# Side-chain changes in a minibinder against a SprT domain-containing protein

The target was a SprT domain-containing protein from Bacteroidales.

Target sequence: MIATIPYIENKFQEYNELIFDGKLPELPIKLSKAKTSLGQLAFKRRRTWYGRTVYSDFRLRVSTHFDLPENELEDIIIHEMIHYYIFVNRLKDKSAHGPLFRQMMKDTNIRYGRNISISRKQKELTTATQ

Starting binder sequence: EEEVIAGPPHVYNERMRRLVRRVARGEEPSDDDDDDEDFEALRLLKKSGDRAEFDEIVAEVEKE

Backbone model:
């Protein structure tokens, strides 16, 4: 399966309701041709003069370079939604894939029968040619 | 104001290893005519993103 914007928009809405209580704001969906990442959450960060960090301009990107099983594409979308949840709620973590992200990933995998991961080996992937 | 990329599910392959090493060395993207998107993402992780995550990626690439 190769991702399309309508598909991702629909899955975002589904998982927002199921996993995140409908609390994630809608955001632009972009497709990419990335060959080293399956999805990305991109945004802007600004530090105010009084030390507060402000996040804005969130965009969810999904690569179309690989032809993926639908369940793996769904897991990529949820992966990026976990990032979105952490940043939009200004939760603290040591890194993008720090202890908080990893805890949420593991909890989501257990509760919803998912297989969300931080990395893939290319031998497990098929390049899209169409 | 700065552009940030939250860490994606990474695909570890020879292309990824090559790009990571080039970014770690501070190289420019001039030799990579179809890698601009991937190179820029890694550069943003190193520069303004999650430096700890960039360091983990470097460590994974060097395991080989």
């Amino acid at each position: 399966m190769i991702a399309t914007i309508p598909y991702i928009e629909n899955k975002f809405q589904e998982y927002n309701e199921l996993i995140f209580d409908g609390k994630l704001p809608e955001l632009p969906i972009k497709l990419s041709k990335a060959k080293t990442s399956l999805g990305q959450l991109a945004f802007k960060r600004r530090r105010t003069w009084y030390g507060r960090t402000v996040y804005s301009d969130f965009r969810l990107r999904v690569s179309t370079h690989f032809d993926l099983p639908e369940n793996e594409l769904e897991d990529i979308i949820i992966h990026e939604m976990i990032h979105y949840y952490i940043f939009v709620n200004r939760l603290k973590d040591k890194s993008a894939h720090g202890p908080l992200f990893r805890q949420m990933m593991k909890d989501t995998n257990i509760r919803y029968g998912r297989n969300i991961s931080i990395s893939r080996k290319q031998k497990e992937l098929t390049t899209a040619t169409q | 104001e700065e552009e940030v990329i939250a860490g994606p599910p990474h695909v570890y392959n020879e292309r990824m290893r090559r790009l990571v090493r080039r970014v770690a060395r501070g190289e420019e993207p001039s030799d990579d005519d179809d890698d601009d998107e991937d190179f820029e993402a890694l550069r943003l992780l190193k520069k303004s993103g999650d430096r700890a995550e960039f360091d983990e990626i470097v460590a994974e690439v060097e395991k080989e």

All structures and effects on binding were computed predictions, and none was measured.

## Candidate 1: p.Leu19Asp

Binder Leu19, in the first helix, only grazed target Thr36 and was changed to aspartate. Predicted binding was about unchanged, and the starting design remained the running best. Asp19 made no lasting target contact, although binder Asp35 gained a salt bridge to target Lys35 and binder Glu37 a hydrogen bond to the target Ala34 backbone. Position 19 was probably too peripheral to matter much.

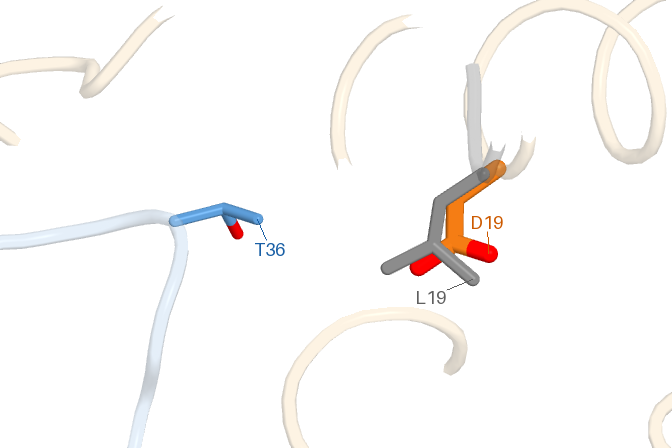
Binder p.Leu19Asp beside target Thr36, with the old side chain gray, the new one orange and the target blue. Only one of the repeated predictions is pictured each time, with dashes for its possible hydrogen bonds; the description keeps to bonds found in a majority of the models.

## Candidate 2: p.Ile5Val

Binder Ile5, in the first strand, rested against target Gln40 and was shortened to valine. The candidate came out level in the prediction and was set aside. Val5 still reached target Gln40, so the extra methyl group seemed dispensable.

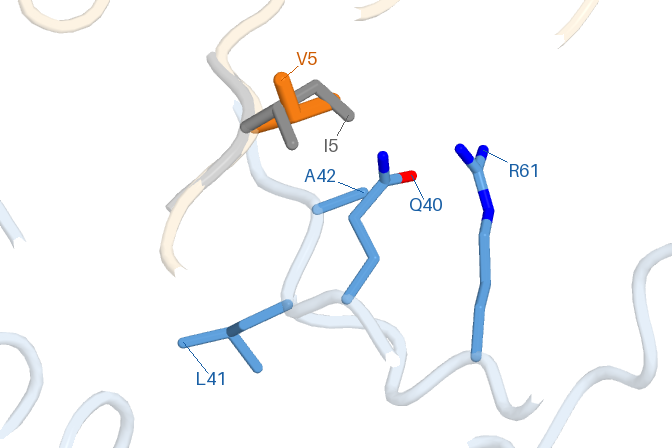
Binder p.Ile5Val with target Gln40, Leu41, Ala42 and Arg61.

## Candidate 3: p.Ala41Ile

Binder Ala41, in the second helix, just brushed target Gln40 and was enlarged to isoleucine. The change was computed to be favorable and entered the running best. Ile41 packed against target Gln40, suggesting that the larger nonpolar side chain filled space left by alanine. Elsewhere, binder Asn13 and Asp34 gained hydrogen bonds with target Lys35, and binder Glu37 met target Lys33.

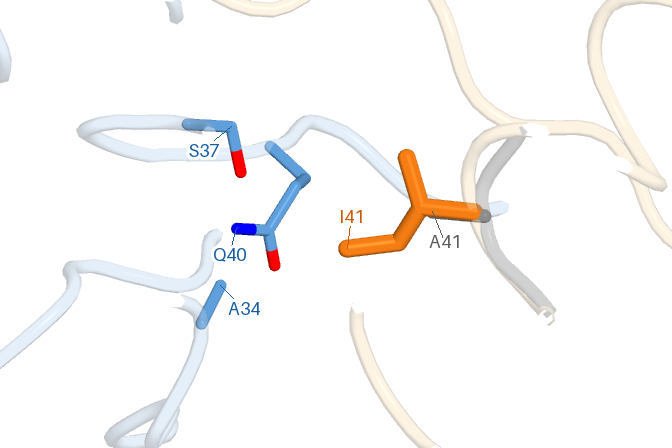
Binder p.Ala41Ile with target Ala34, Ser37 and Gln40.

## Candidate 4: p.Ala6Trp

Tryptophan replaced binder Ala6, a first-strand residue that paired its backbone with target Leu41 and touched both Leu41 and His83. Predicted binding was much weaker, and Ala6 stayed. The binder could no longer be placed reliably, so no new contacts could be read. The bulky indole probably lacked room where the strand lay close against the target.

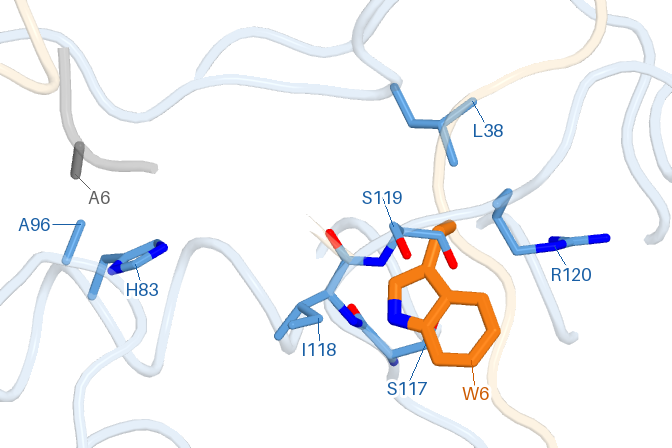
Binder p.Ala6Trp overlaid on the earlier pose, with target Leu38, His83, Ala96 and Ser117 to Arg120.

## Candidate 5: p.Ser48Asn

Binder Ser48, in the second helix, hydrogen-bonded through its backbone to target Arg45 and became asparagine. This was expected neither to help nor to hurt, and the running best stood. Asn48 kept the same bond, as was plausible for an interaction made by the main chain.

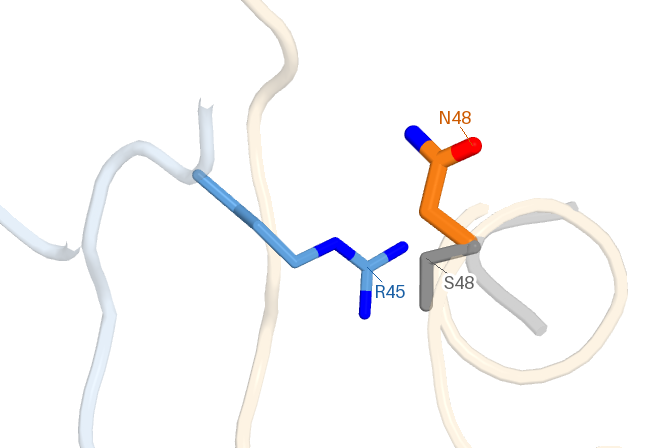
Binder p.Ser48Asn next to target Arg45.

## Candidate 6: p.Glu56Asp

Binder Glu56, in the third helix, formed a salt bridge with target Arg102 and was shortened to aspartate. Predicted binding stayed about the same, and the change was not kept. Asp56 had no persistent target partner, and binder Glu37 lost its packing with target Ala34. The salt bridge apparently contributed little, as is common for ion pairs exposed to water.

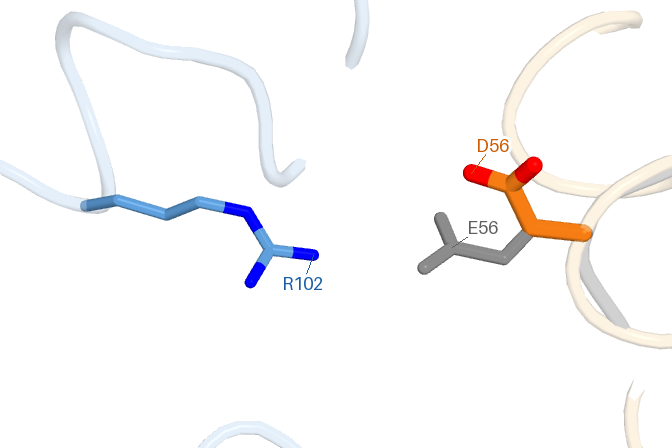
Binder p.Glu56Asp next to target Arg102.

## Candidate 7: p.Ala6Ser

Serine added a hydroxyl to binder Ala6, which lay against target Leu41 and His83. The change was computed to be neutral, leaving the running best as it was. Ser6 kept the backbone bond to target Leu41 and now touched target Phe43 and Phe87. Binder Glu37 lost packing with target Ala34, and binder Glu60 its salt bridge to target Lys121. Set beside tryptophan, serine suggested that size mattered more than polarity here.

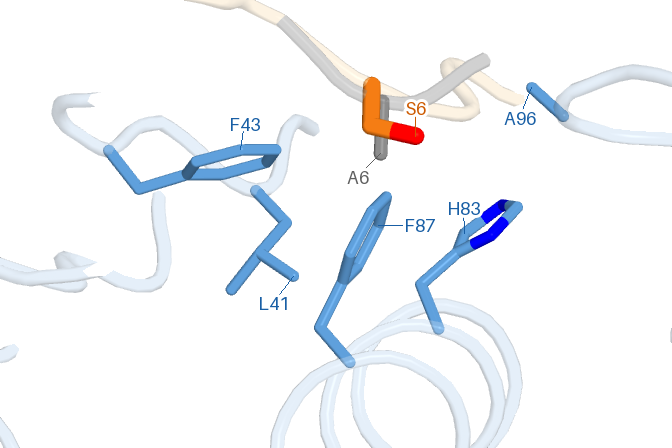
Binder p.Ala6Ser with target Leu41, Phe43, His83 and Phe87.

## Candidate 8: p.Val4Ile

Isoleucine replaced binder Val4, which paired its first-strand backbone with target Phe43 and sat against Phe43 and Arg45. The candidate roughly tied with the running best in the prediction and was not adopted. Ile4 made the same contacts, so either β-branched side chain appeared to fit.

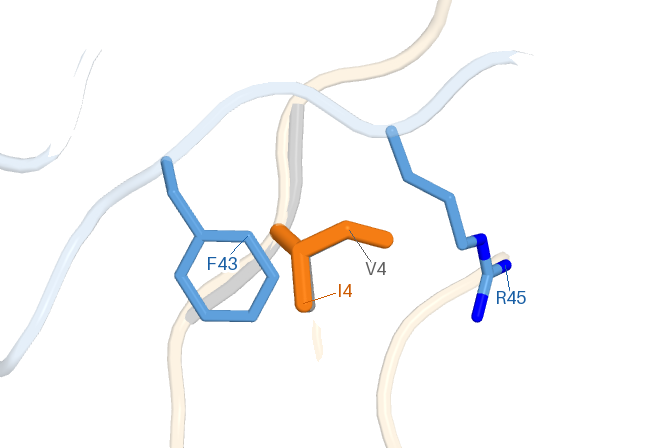
Binder p.Val4Ile with target Phe43 and Arg45.

## Candidate 9: p.Pro9Arg

Binder Pro9, in the second strand, bonded to the target Leu38 backbone and touched target Leu38, Gly39 and His79. It was changed to arginine. Predicted binding was essentially unchanged, and Pro9 stayed.

Arg9 added a backbone bond to target Gly39, hydrogen bonds to Ser117 and packing along Ser117 to Arg120. Binder Pro8, however, lost contact with target Ser37 and Gln40, and binder Ala6 traded target His83 for Phe43. Those shifts, or the cost of confining a flexible charged side chain, may have offset the gains.

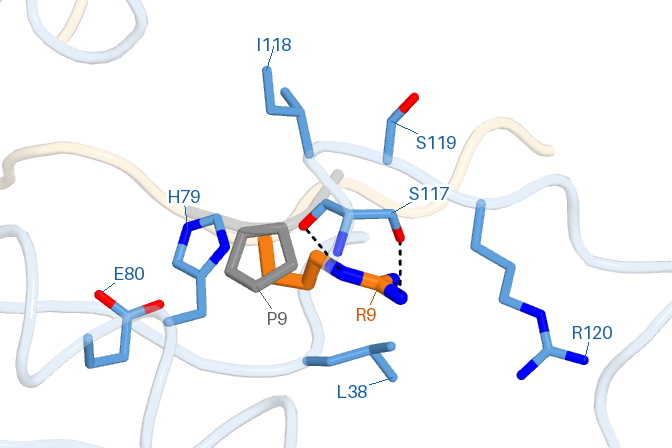
Binder p.Pro9Arg with target Leu38, His79, Glu80 and Ser117 to Arg120.

## Candidate 10: p.Asn13Ser

Binder Asn13, in the loop after the second strand, hydrogen-bonded to target Gln122 and the target Lys35 backbone. It became serine. The candidate came out ahead in the prediction and took over as the running best. Ser13 still touched target Gln122 but made neither hydrogen bond. Salt bridges from binder Glu37 to target Arg61 and binder Glu60 to target Lys121 also disappeared. The contacts did not explain the gain.

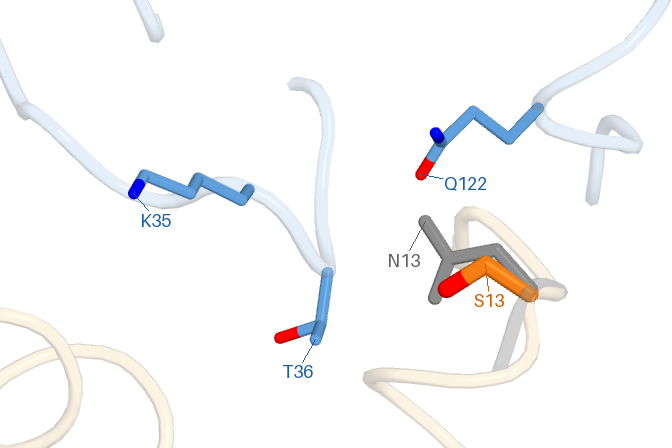
Binder p.Asn13Ser with target Lys35, Thr36 and Gln122.

## Candidate 11: p.Val4Ile/p.Ser48Asn

Two earlier changes were combined: isoleucine for binder Val4, which touched target Phe43 and Arg45, and asparagine for binder Ser48, whose backbone bonded to that same arginine. Predicted binding was stronger, and both were carried forward.

The new residues kept the old contacts, while binder Glu1 and Glu2 lost packing with target Arg46 and Arg45, respectively, leaving no evident reason for the gain. Each change had been neutral alone, before Ser13 was present, so neither could take the credit.

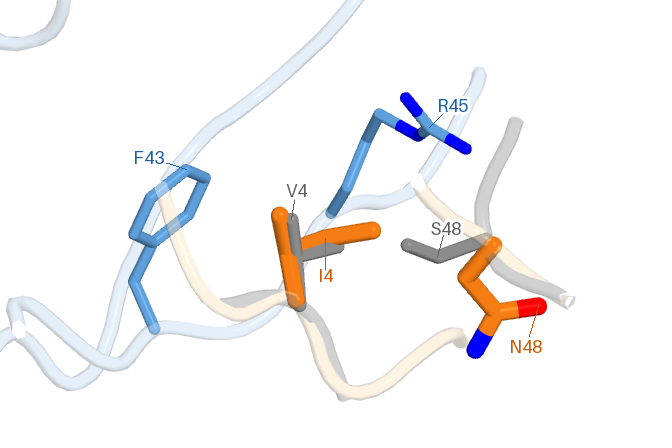
Binder p.Val4Ile/p.Ser48Asn with target Phe43 and Arg45.

## Candidate 12: p.Ile4Val/p.Ala6Leu

Binder Ile4, against target Phe43 and Arg45, reverted to valine, while binder Ala6, against target Leu41 and His83, grew to leucine. The pair was computed to be strongly unfavorable and was dropped. No dependable bound arrangement emerged. Crowding by Leu6 was the likelier cause, since Val4 had been tolerated and Trp6 had not, but leucine was not tested alone.

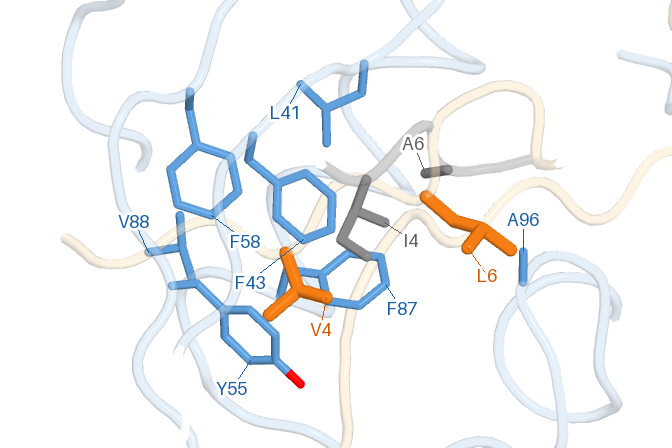
Binder p.Ile4Val/p.Ala6Leu overlaid on the earlier pose, with target residues including Leu41, Phe43 and Phe87.

## Candidate 13: p.Pro9Tyr

Tyrosine replaced binder Pro9, which touched target Leu38, Gly39 and His79. Predicted binding was improved, and Tyr9 joined the running best.

Tyr9 paired its backbone with target Leu38 and Gly39, hydrogen-bonded to Ser117, and lay against Leu38, Ile76, His79 and Ser117 to Arg120. Binder Ala6 exchanged target His83 for Phe43 and Phe87, and binder Asp34 gained a salt bridge to target Lys35. Binder Gly7 lost its bond to target His79, and binder Pro8 its contact with target Ser37. Arginine had made similar hydrogen bonds without benefit, so the likelier advantage was a rigid, uncharged ring filling the pocket as far as target Ile76.

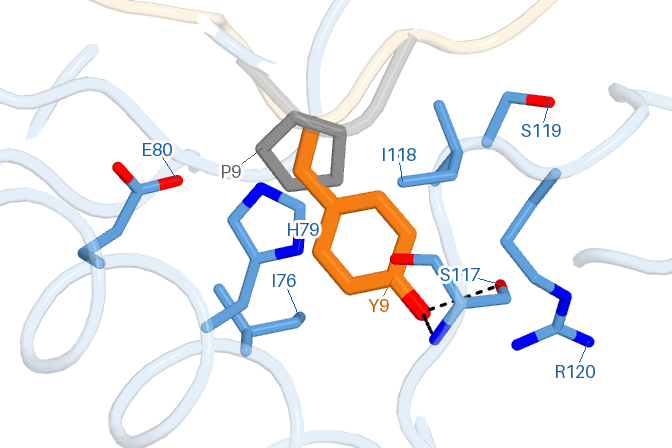
Binder p.Pro9Tyr with target Ile76, His79, Glu80 and Ser117 to Arg120.

## Candidate 14: p.Ile4Val/p.Glu53Tyr

Binder Ile4, against target Phe43 and Arg45, became valine. Binder Glu53, which touched and hydrogen-bonded to target His97 from the third helix, became tyrosine. The candidate came out far behind in the prediction and was discarded.

Both positions kept their contacts, and binder Glu2 regained packing with target Arg45, so the contacts left the drop unexplained. Losing the carboxylate near target His97 may have mattered, but its effect could not be separated from the reversion.

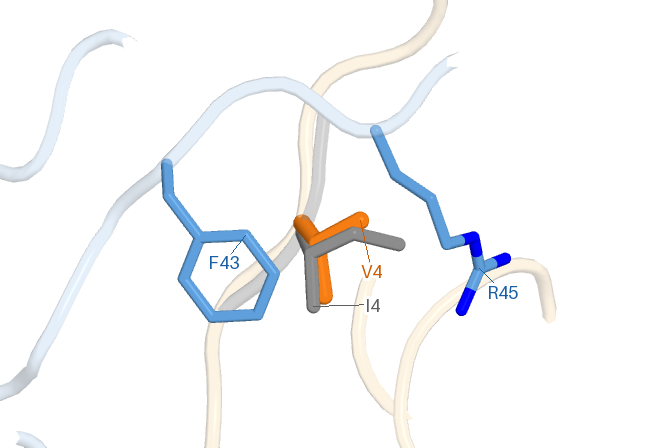
Binder p.Ile4Val with target Phe43 and Arg45.

## Candidate 15: p.Arg15Leu

Binder Arg15, in the first helix, touched target Lys35 and Thr36, bringing two positive charges close together. It was changed to leucine. Predicted binding hardly moved, and Arg15 was retained. Leu15 touched both residues, while the salt bridge to target Lys35 passed from binder Asp34 to Asp35. These nearby acids may already have softened any repulsion.

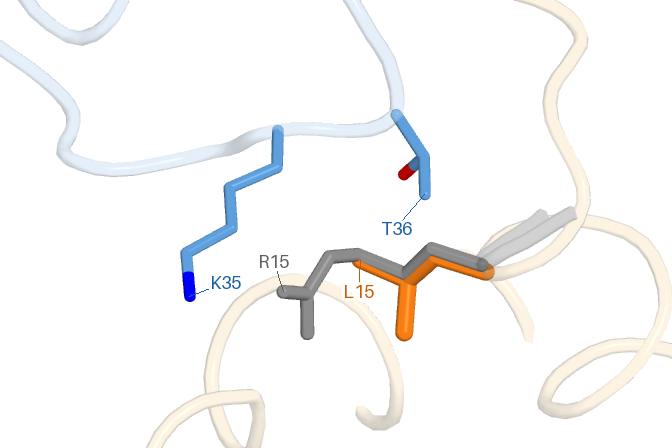
Binder p.Arg15Leu with target Lys35 and Thr36.

## Candidate 16: p.Tyr12Glu

Glutamate replaced binder Tyr12, a second-strand residue that lay on target Ser119 and paired its backbone with target Arg120 and Gln122. The change was expected to hurt binding and was not kept. Glu12 preserved those contacts, hydrogen-bonded to target Ser119 and added packing with Arg120 and Lys121. Binder Glu53 also gained a bond to the target His97 backbone. These additions perhaps failed to repay losing the ring and stripping water from a carboxylate.

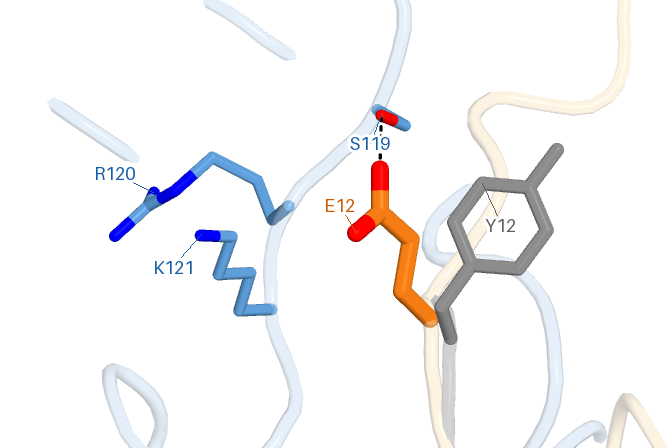
Binder p.Tyr12Glu with target Ser119, Arg120 and Lys121.

## Candidate 17: p.Tyr9Phe

Binder Tyr9, which reached target Ile76 and hydrogen-bonded to target Ser117, lost its hydroxyl to become phenylalanine. The change was computed to be about neutral, so Tyr9 remained. Phe9 kept the packing and backbone pairing without the bonds to target Ser117, pointing to the ring as the useful part.

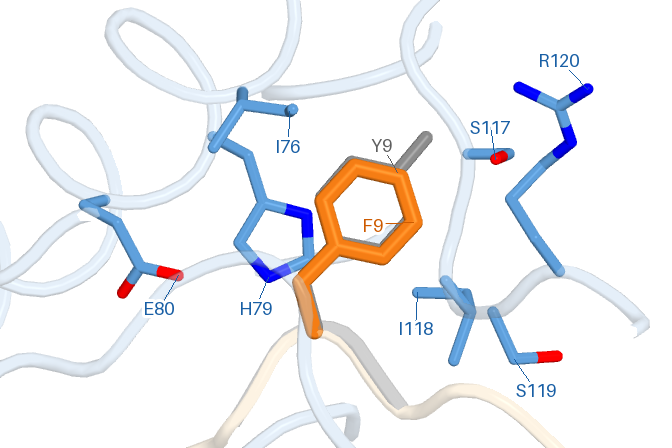
Binder p.Tyr9Phe with target Ile76, His79, Glu80 and Ser117 to Arg120.

## Candidate 18: p.Glu2Lys

Binder Glu2, in the first strand, made a backbone bond and a salt bridge with target Arg45. Lysine reversed its charge. Predicted binding was much the same, and the running best held. Lys2 kept the backbone bond despite the neighboring like charge, suggesting that strand pairing mattered more than charge here.

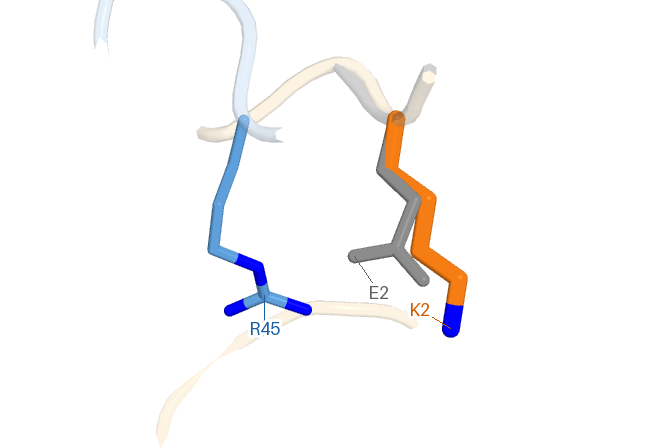
Binder p.Glu2Lys next to target Arg45.

## Final design: p.Val4Ile/p.Pro9Tyr/p.Asn13Ser/p.Ala41Ile/p.Ser48Asn

Candidate 13 was the best overall. Its predicted binding was far stronger than the starting design's, and its interface was modelled with confidence.

Final binder sequence: EEEIIAGPYHVYSERMRRLVRRVARGEEPSDDDDDDEDFEILRLLKKNGDRAEFDEIVAEVEKE

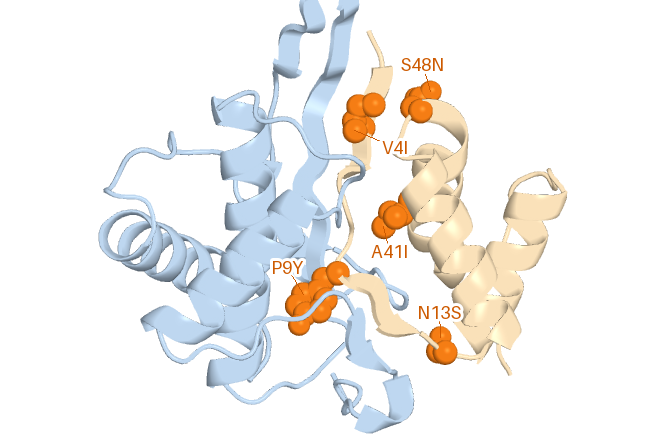
The final complex, with the target pale blue, the binder pale orange and side chains that differ from the start as orange spheres.

## What the predictions favored against this target

The predictions favored two binder strands pairing with the target backbone: positions 2, 4 and 6 with target Arg45, Phe43 and Leu41, and positions 9 to 12 with target Thr36, Leu38, Gly39, Arg120 and Gln122. Along these strands they preferred a small residue at 6, an aromatic ring at 9 and tyrosine over glutamate at 12. They also favored serine at 13, isoleucine at 41 against target Gln40, and binder Ile4 together with Asn48. Binder Gly7, Val11, Glu37 and Asp38 helped form the modelled interface but were never varied.

The changes to avoid, by prediction, were bulk at binder position 6, glutamate at 12 and the pair p.Ile4Val/p.Glu53Tyr. Altering charge contacts at positions 2, 15 and 56 made little predicted difference, and extra hydrogen bonds alone were a poor guide to improvement.